A lysine on a β-strand of the cell division suppressor protein sat in the middle of the site, offering a binder a backbone to pair with, a hydrocarbon stem to lean on and a charged tip. The binder was a 125-residue nanobody (VHH). All structures and effects on binding came from a model's assessment of the interface, and none was measured.

Target sequence: MSKPLIFTVLLMATALLAGYTAEPEPQLISYKVTVRDGESVWDACARVASDKDRMQELVYNALKENRINDPGNVQPGTELIIRVKEMK

Starting nanobody: QVQLVESGGGVVQPGRSLRLSCAASGSILPIVLMGWYRQAPGKQRELVASIENNDGYTNYADSVKGRFTISRDNSKNTMYLQMNSLKPEDTAVYYCYAILDTGDIIPLTEENAYWGQGTQVTVSS

Computed backbone of the complex, before any changes:
Amino acid sequence: MSKPLIFTVLLMATALLAGYTAEPEPQLISYKVTVRDGESVWDACARVASDKDRMQELVYNALKENRINDPGNVQPGTELIIRVKEMK
Amino acid sequence: QVQLVESGGGVVQPGRSLRLSCAASGSILPIVLMGWYRQAPGKQRELVASIENNDGYTNYADSVKGRFTISRDNSKNTMYLQMNSLKPEDTAVYYCYAILDTGDIIPLTEENAYWGQGTQVTVSS
């Protein structure tokens, strides 16, 4: 019987469960942002992005959370929920 | 500005139901988000449920999922919290809150919210 192998398997399983069950979402700050005339989703995100936010990740999450499949067809006046790591 | 008035609190036995209401008045600005926080004695205030006024998306604390339902009427000035299968740990002061549409960037934060005075819910044998 190999106790080191058992510990290794348990440790990996625990890490996976901890990753799914014990990993809280970061404390994000939500904004409702209305798209301005001539503004892209990237531009709207940039208006609220903090120094801690990576723009590619922020835009990807905003598109996903707001169910936007065609970013090139986002009209002025569209309201987006954008979640950032800090208040700007 | 908006004034928020909670009602529907009371003392009930475990397993019973209560429905809280929150009436909003005095605002000429639309409401973006409404919801409920609660604070039990000796505990920090916690989010219970919220509802976005435009698309009706709801969010619930894990401790109340499946038992509590947040809703609003068509007028958008009254929000409800249906609380079923109440437990002693649901005992708290329940606060209504609202965030108004003040522009094209609106922080959805506690500091940007208007708050009601609270209504007591007590679940006791």

Residues are numbered sequentially along each chain, not by an antibody scheme. At the start, the nanobody's CDR3 ran alongside that lysine, K32, with binder D104, I106 and L108 making backbone hydrogen bonds to target T34, K32 and S30. CDR2 lay near target E79 and R67. Every swap below is in the binder, and each design was made from the running best and compared with it.

## Design 1: D101N/L108I

The paired CDR3 swaps D101N/L108I were predicted to stabilize the complex. Binder D101 had formed a salt bridge with target K32 but sat close to the like charge of E79, whereas neutral N101 hydrogen-bonded to both. I108 kept the leucine's backbone bond to S30 and its packing against S30 and Y31, and also reached target I81. Elsewhere, binder E52 and D55 gained salt bridges with R67. This comparison could not divide the credit between the swaps, and both entered the running best.

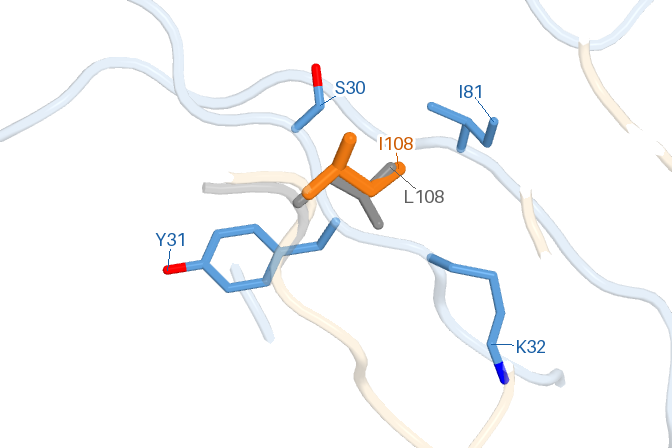
L108I is shown with target S30, Y31, K32 and I81; in the close-ups the old side chain is gray, the new one orange and target residues blue. Only one of the repeated predictions is pictured each time, with dashes for its possible hydrogen bonds; a bond that most other predictions lack is treated as absent in the text.

## Design 2: I106N

With I106N, predicted binding was sharply reduced. Binder I106, in the middle of the paired stretch of CDR3, had bonded to the backbone of target K32 and rested against that residue. The asparagine variant could not be placed reliably on the target. A polar amide is probably a poor cover for a lysine's hydrocarbon stem, and I106 stayed.

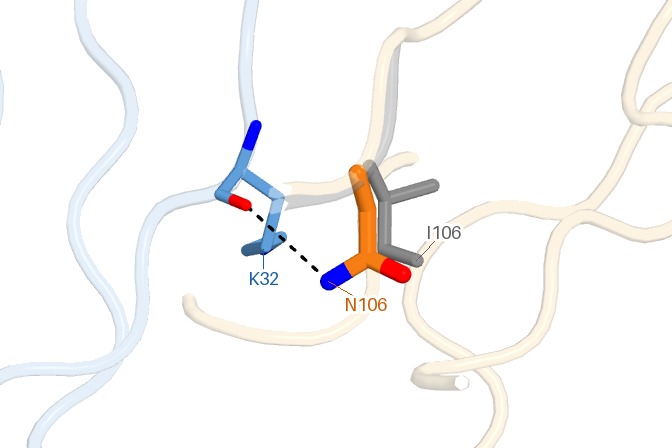
I106N is shown with target K32.

## Design 3: L33F/G103R

Predicted affinity was far lower for L33F/G103R. Binder L33 in CDR1 had only grazed target I81, while G103 in CDR3 had made a backbone hydrogen bond to K32. The model found no convincing arrangement for the new complex. Both swaps added bulk, and the arginine put a positive charge on a loop that faced a basic surface, but either could have been responsible. Neither was kept.

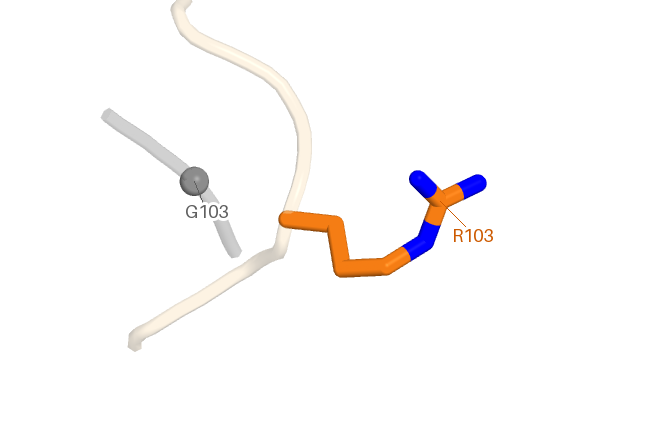
G103R is shown with the variant laid onto the earlier design's pose, and no target residue is near enough to be drawn.

## Design 4: N101D

Restoring the aspartate with N101D was predicted to destabilize the complex. The asparagine's hydrogen bonds to target K32 and E79 gave way to the original salt bridge with K32, and the like-charge approach to E79 returned. Binder E52 also lost its salt bridge with R67. This design isolated one half of design 1 and supported N101, which stayed. Between a lysine and a glutamate, an amide able to bond with both seems a better fit than a charge that attracts one and repels the other.

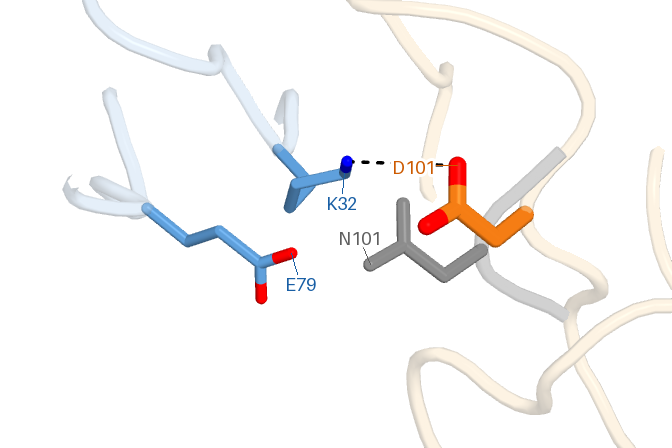
N101D is shown with target K32 and E79.

## Design 5: I108M

I108M improved predicted binding. The methionine preserved the backbone bond and packing with target S30, but lay against K32 where the isoleucine had touched Y31 and I81. Its long, unbranched side chain may have settled more easily along the lysine's stem. Elsewhere, binder Y57 came to rest against R83, while V32 lost contact with K32 and E52 with R67 and I81. M108 joined the running best.

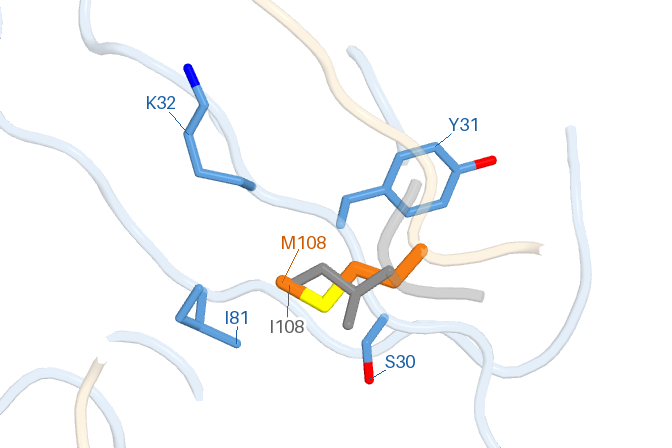
I108M is shown with target S30, Y31, K32 and I81.

## Design 6: I106T

I106T was predicted to destabilize the complex severely. Threonine kept both the backbone bond and the packing with target K32, and binder G103 and M108 even gained contacts with T34 and I81, so the contacts did not explain the loss. Threonine is β-branched like isoleucine but smaller and more polar, which suggests that position 106 needed nonpolar bulk as well as a strand-friendly shape. The swap was dropped.

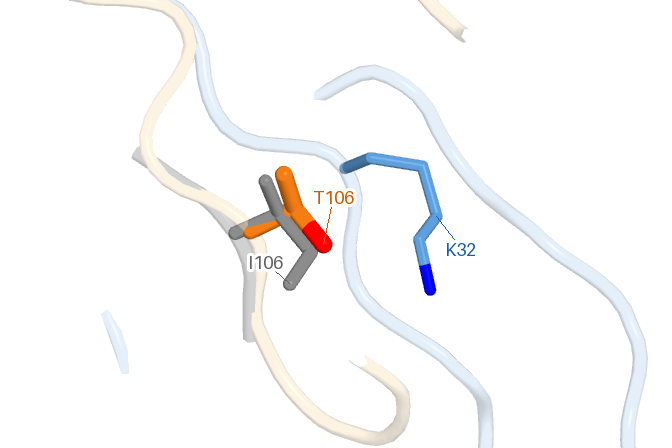
I106T is shown with target K32.

## Design 7: D104F

Predicted affinity fell a long way with D104F. Binder D104 had paired with the backbone of target T34 and formed a salt bridge with R36, and the phenylalanine variant had no dependable modelled position. Trading a small acid for a large neutral ring probably removed a charge anchor near target R36 and R47. D104 was retained.

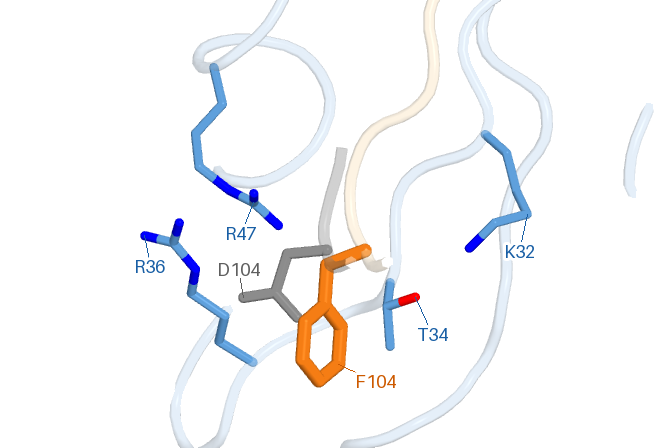
D104F is shown with target K32, T34, R36 and R47.

## Design 8: N54R

For the CDR2 swap N54R, predicted affinity was higher. In the running best, binder N54 had simply lain against target I81. Arginine kept that contact and extended to the end of a target helix, hydrogen-bonding to N66 and to the backbone of E65. Its reach and its several hydrogen-bond donors apparently outweighed the nearby positive charge of R67. R54 was carried forward.

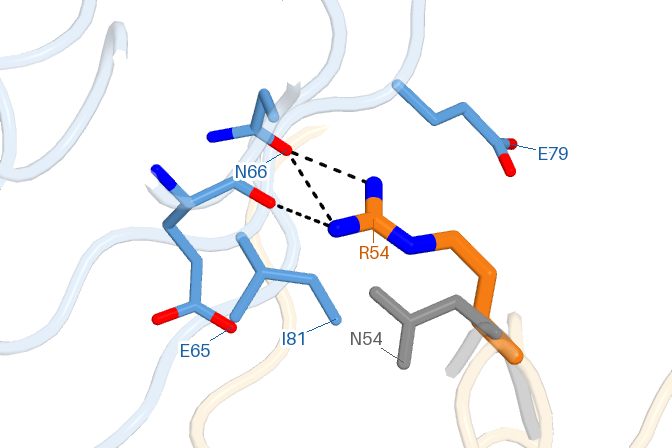
N54R is shown with target E65, N66, E79 and I81.

## Design 9: D55E

Lengthening the neighboring CDR2 acid with D55E reduced predicted binding. Binder D55 had held a salt bridge with target R67, despite lying near E65. The glutamate made no consistent contact with the target, and binder Y57 came away from R83. The charge was the same, so the extra methylene probably misplaced the carboxylate. D55 remained.

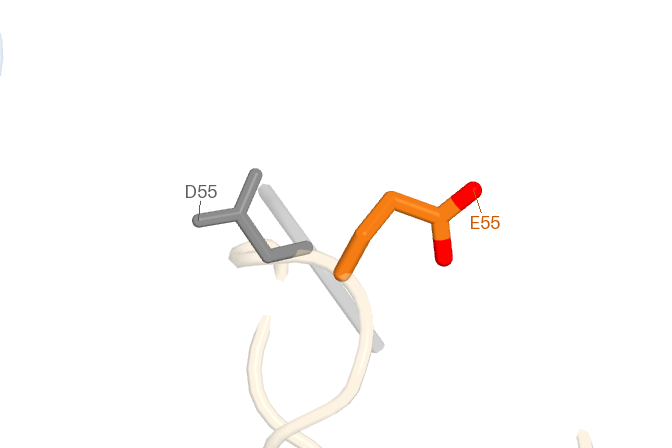
D55E is shown with the old binder laid onto the new pose, and no target residue is near enough to be drawn.

## Design 10: M108L

A return to the starting leucine, M108L, gave much lower predicted affinity. In the running best, binder M108 touched target S30, K32 and I81. Leucine kept the backbone bond to S30, but its side chain met only S30 and Y31, and binder R54 shifted from E65 and I81 to the backbone of E79. Of the three hydrophobic residues tried here, only methionine had reached K32, so length and flexibility seem to have mattered. M108 stayed.

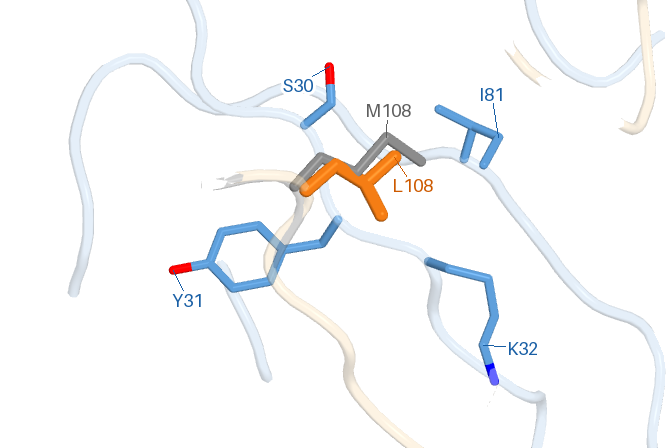
M108L is shown with target S30, Y31, K32 and I81.

## Design 11: I105H

I105H was predicted to be strongly destabilizing. Binder I105 in CDR3 had nestled among target Y31, R47 and V48, where the strand meets a helix. With histidine, the model could not settle on a binding mode. A flat, polar ring probably suited this largely nonpolar patch less well than an aliphatic side chain, and I105 was kept.

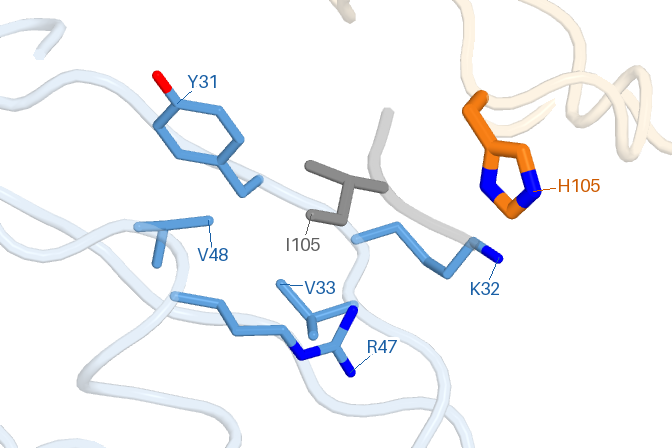
I105H is shown with target Y31, K32, V33, R47 and V48, with the variant laid onto the earlier design's pose.

## Design 12: D55Y

Predicted binding was reduced by D55Y. The tyrosine gave up the salt bridge with target R67, instead lying against N66, R67 and I81 and hydrogen-bonding to the backbone of N66. Meanwhile, binder R54 lost its bonds to E65 and N66 and turned to E79, and E52 lost a salt bridge with R83. The ring's new contacts seem to have come at its neighbors' expense. Both replacements for D55 had lost the R67 salt bridge, and the aspartate stayed.

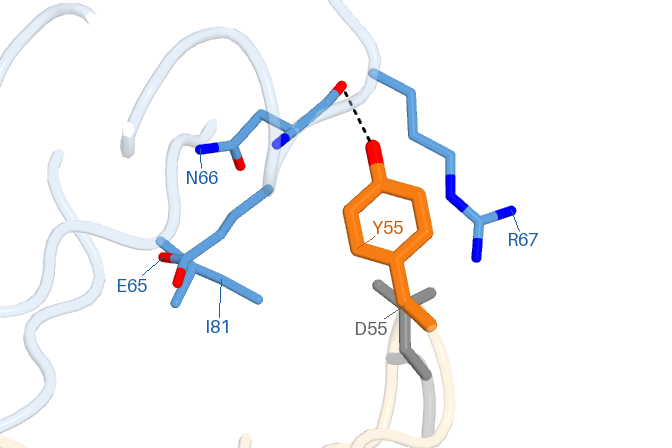
D55Y is shown with target E65, N66, R67 and I81.

## Design 13: G103P

G103P lowered predicted affinity drastically. Glycine had supplied a backbone hydrogen bond to target K32, and the proline variant yielded no trustworthy complex. Glycine allows backbone angles that other residues resist, so CDR3 may have needed it just ahead of the paired stretch. That would also fit design 3, although its second swap left the cause open. G103 was retained.

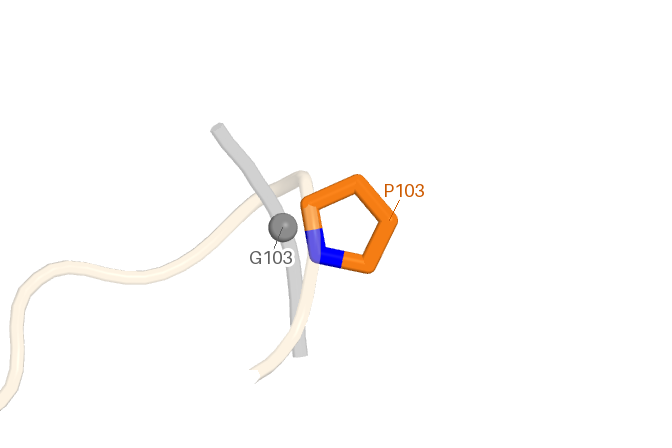
G103P is shown with the variant laid onto the earlier design's pose, and no target residue is near enough to be drawn.

## Design 14: T109P

The CDR3 swap T109P greatly reduced predicted binding. Binder T109 had only brushed target I29 and M87, yet the variant could not be positioned with any certainty. Such light contacts did not account for the result. Proline may have distorted the backbone next to M108 and its bond with S30, and the swap was discarded.

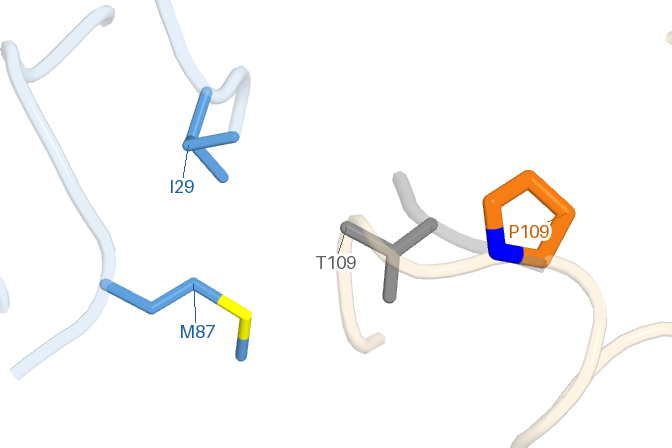
T109P is shown with target I29 and M87, with the variant laid onto the earlier design's pose.

## Design 15: Y57D

With Y57D in CDR2, predicted affinity was far lower. Binder Y57 had rested against target R83, but the aspartate found no lasting partner, even though its charge complemented the arginine. Binder R54 also slipped from E65 and I81 toward E79. The broad ring probably offered a surface that a short acid could not, and Y57 stayed.

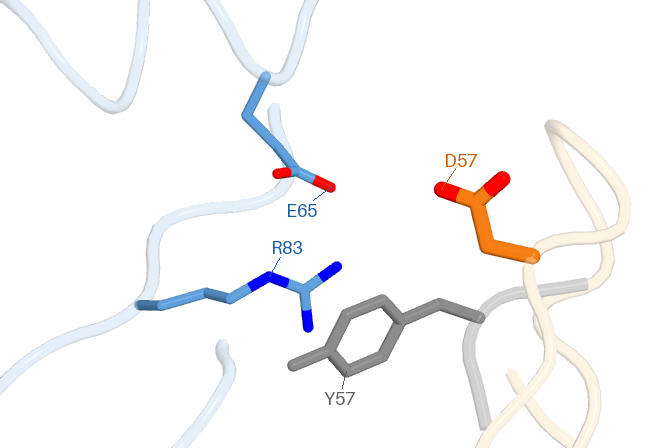
Y57D is shown with target E65 and R83.

## Design 16: I106E

I106E was predicted to destabilize the complex heavily. Glutamate kept the backbone bond and packing with target K32 but formed no salt bridge with it, and binder R54 exchanged its bond to the E65 backbone for one to E79. These small changes did little to explain the size of the loss. With asparagine, threonine and glutamate all faring badly, position 106 appeared to need a hydrophobic side chain, and it kept its isoleucine.

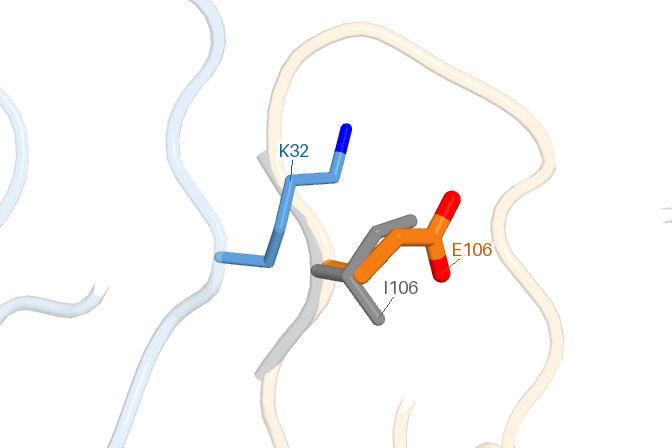
I106E is shown with target K32.

## Design 17: E52N/R54N

Predicted binding dropped steeply with the CDR2 pair E52N/R54N. Binder E52 had formed a salt bridge with target R83, whereas N52 only skimmed I81. N54 lost the arginine's hydrogen bonds to E65 and N66 and made only glancing contact with E79 and I81, while Y57 left R83. Design 8 suggested that losing R54 contributed, but the cost of E52N was never isolated. Neither swap was kept.

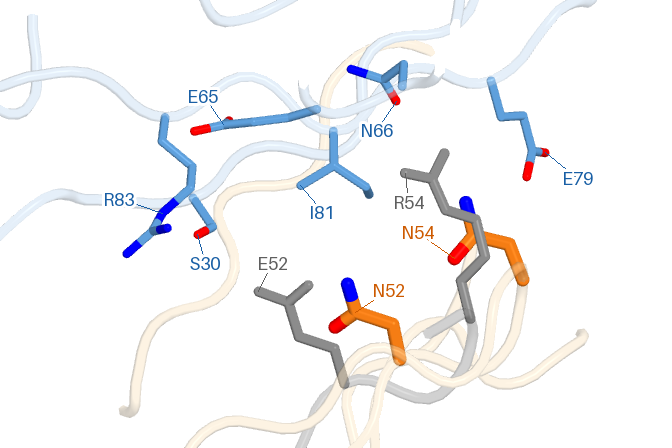
E52N/R54N is shown with target S30, E65, N66, E79, I81 and R83.

## The overall best

Design 8 was the best overall, differing from the start by N54R/D101N/L108M. Its predicted affinity was far higher than that of the starting nanobody, and its interface was modelled with confidence.

Final nanobody: QVQLVESGGGVVQPGRSLRLSCAASGSILPIVLMGWYRQAPGKQRELVASIENRDGYTNYADSVKGRFTISRDNSKNTMYLQMNSLKPEDTAVYYCYAILNTGDIIPMTEENAYWGQGTQVTVSS

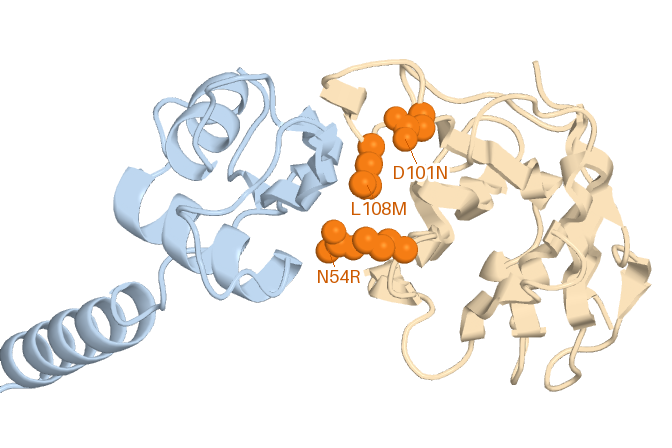
The whole final complex is shown with the target in pale blue, the binder in pale orange and the side chains that differ from the start as orange spheres.

## What the target wants

The predictions favored a CDR3 that paired its backbone with target S30, K32 and T34 through binder positions 108, 106 and 104. Along that stretch, they favored an acid at 104 for R36, an aliphatic side chain at 105 for Y31, R47 and V48, a hydrophobic one at 106 against K32, and a long, flexible methionine at 108. Just before it, they preferred glycine at 103 and a neutral amide at 101, between K32 and E79.

In CDR2, the predictions favored arginine at 54 to reach target E65 and N66, a short acid at 55 for R67, and tyrosine at 57 against R83. The glutamate at 52 also paired with R83, though its own contribution was untested.

They disfavored polar residues at 105 and 106, proline at 103 or 109, aromatic rings in place of the acids at 55 and 104, and leucine at 108. An opposite charge nearby was not enough to justify an acid: at 57, 101 and 106, each beside a basic target residue, the neutral side chain gave better predicted binding.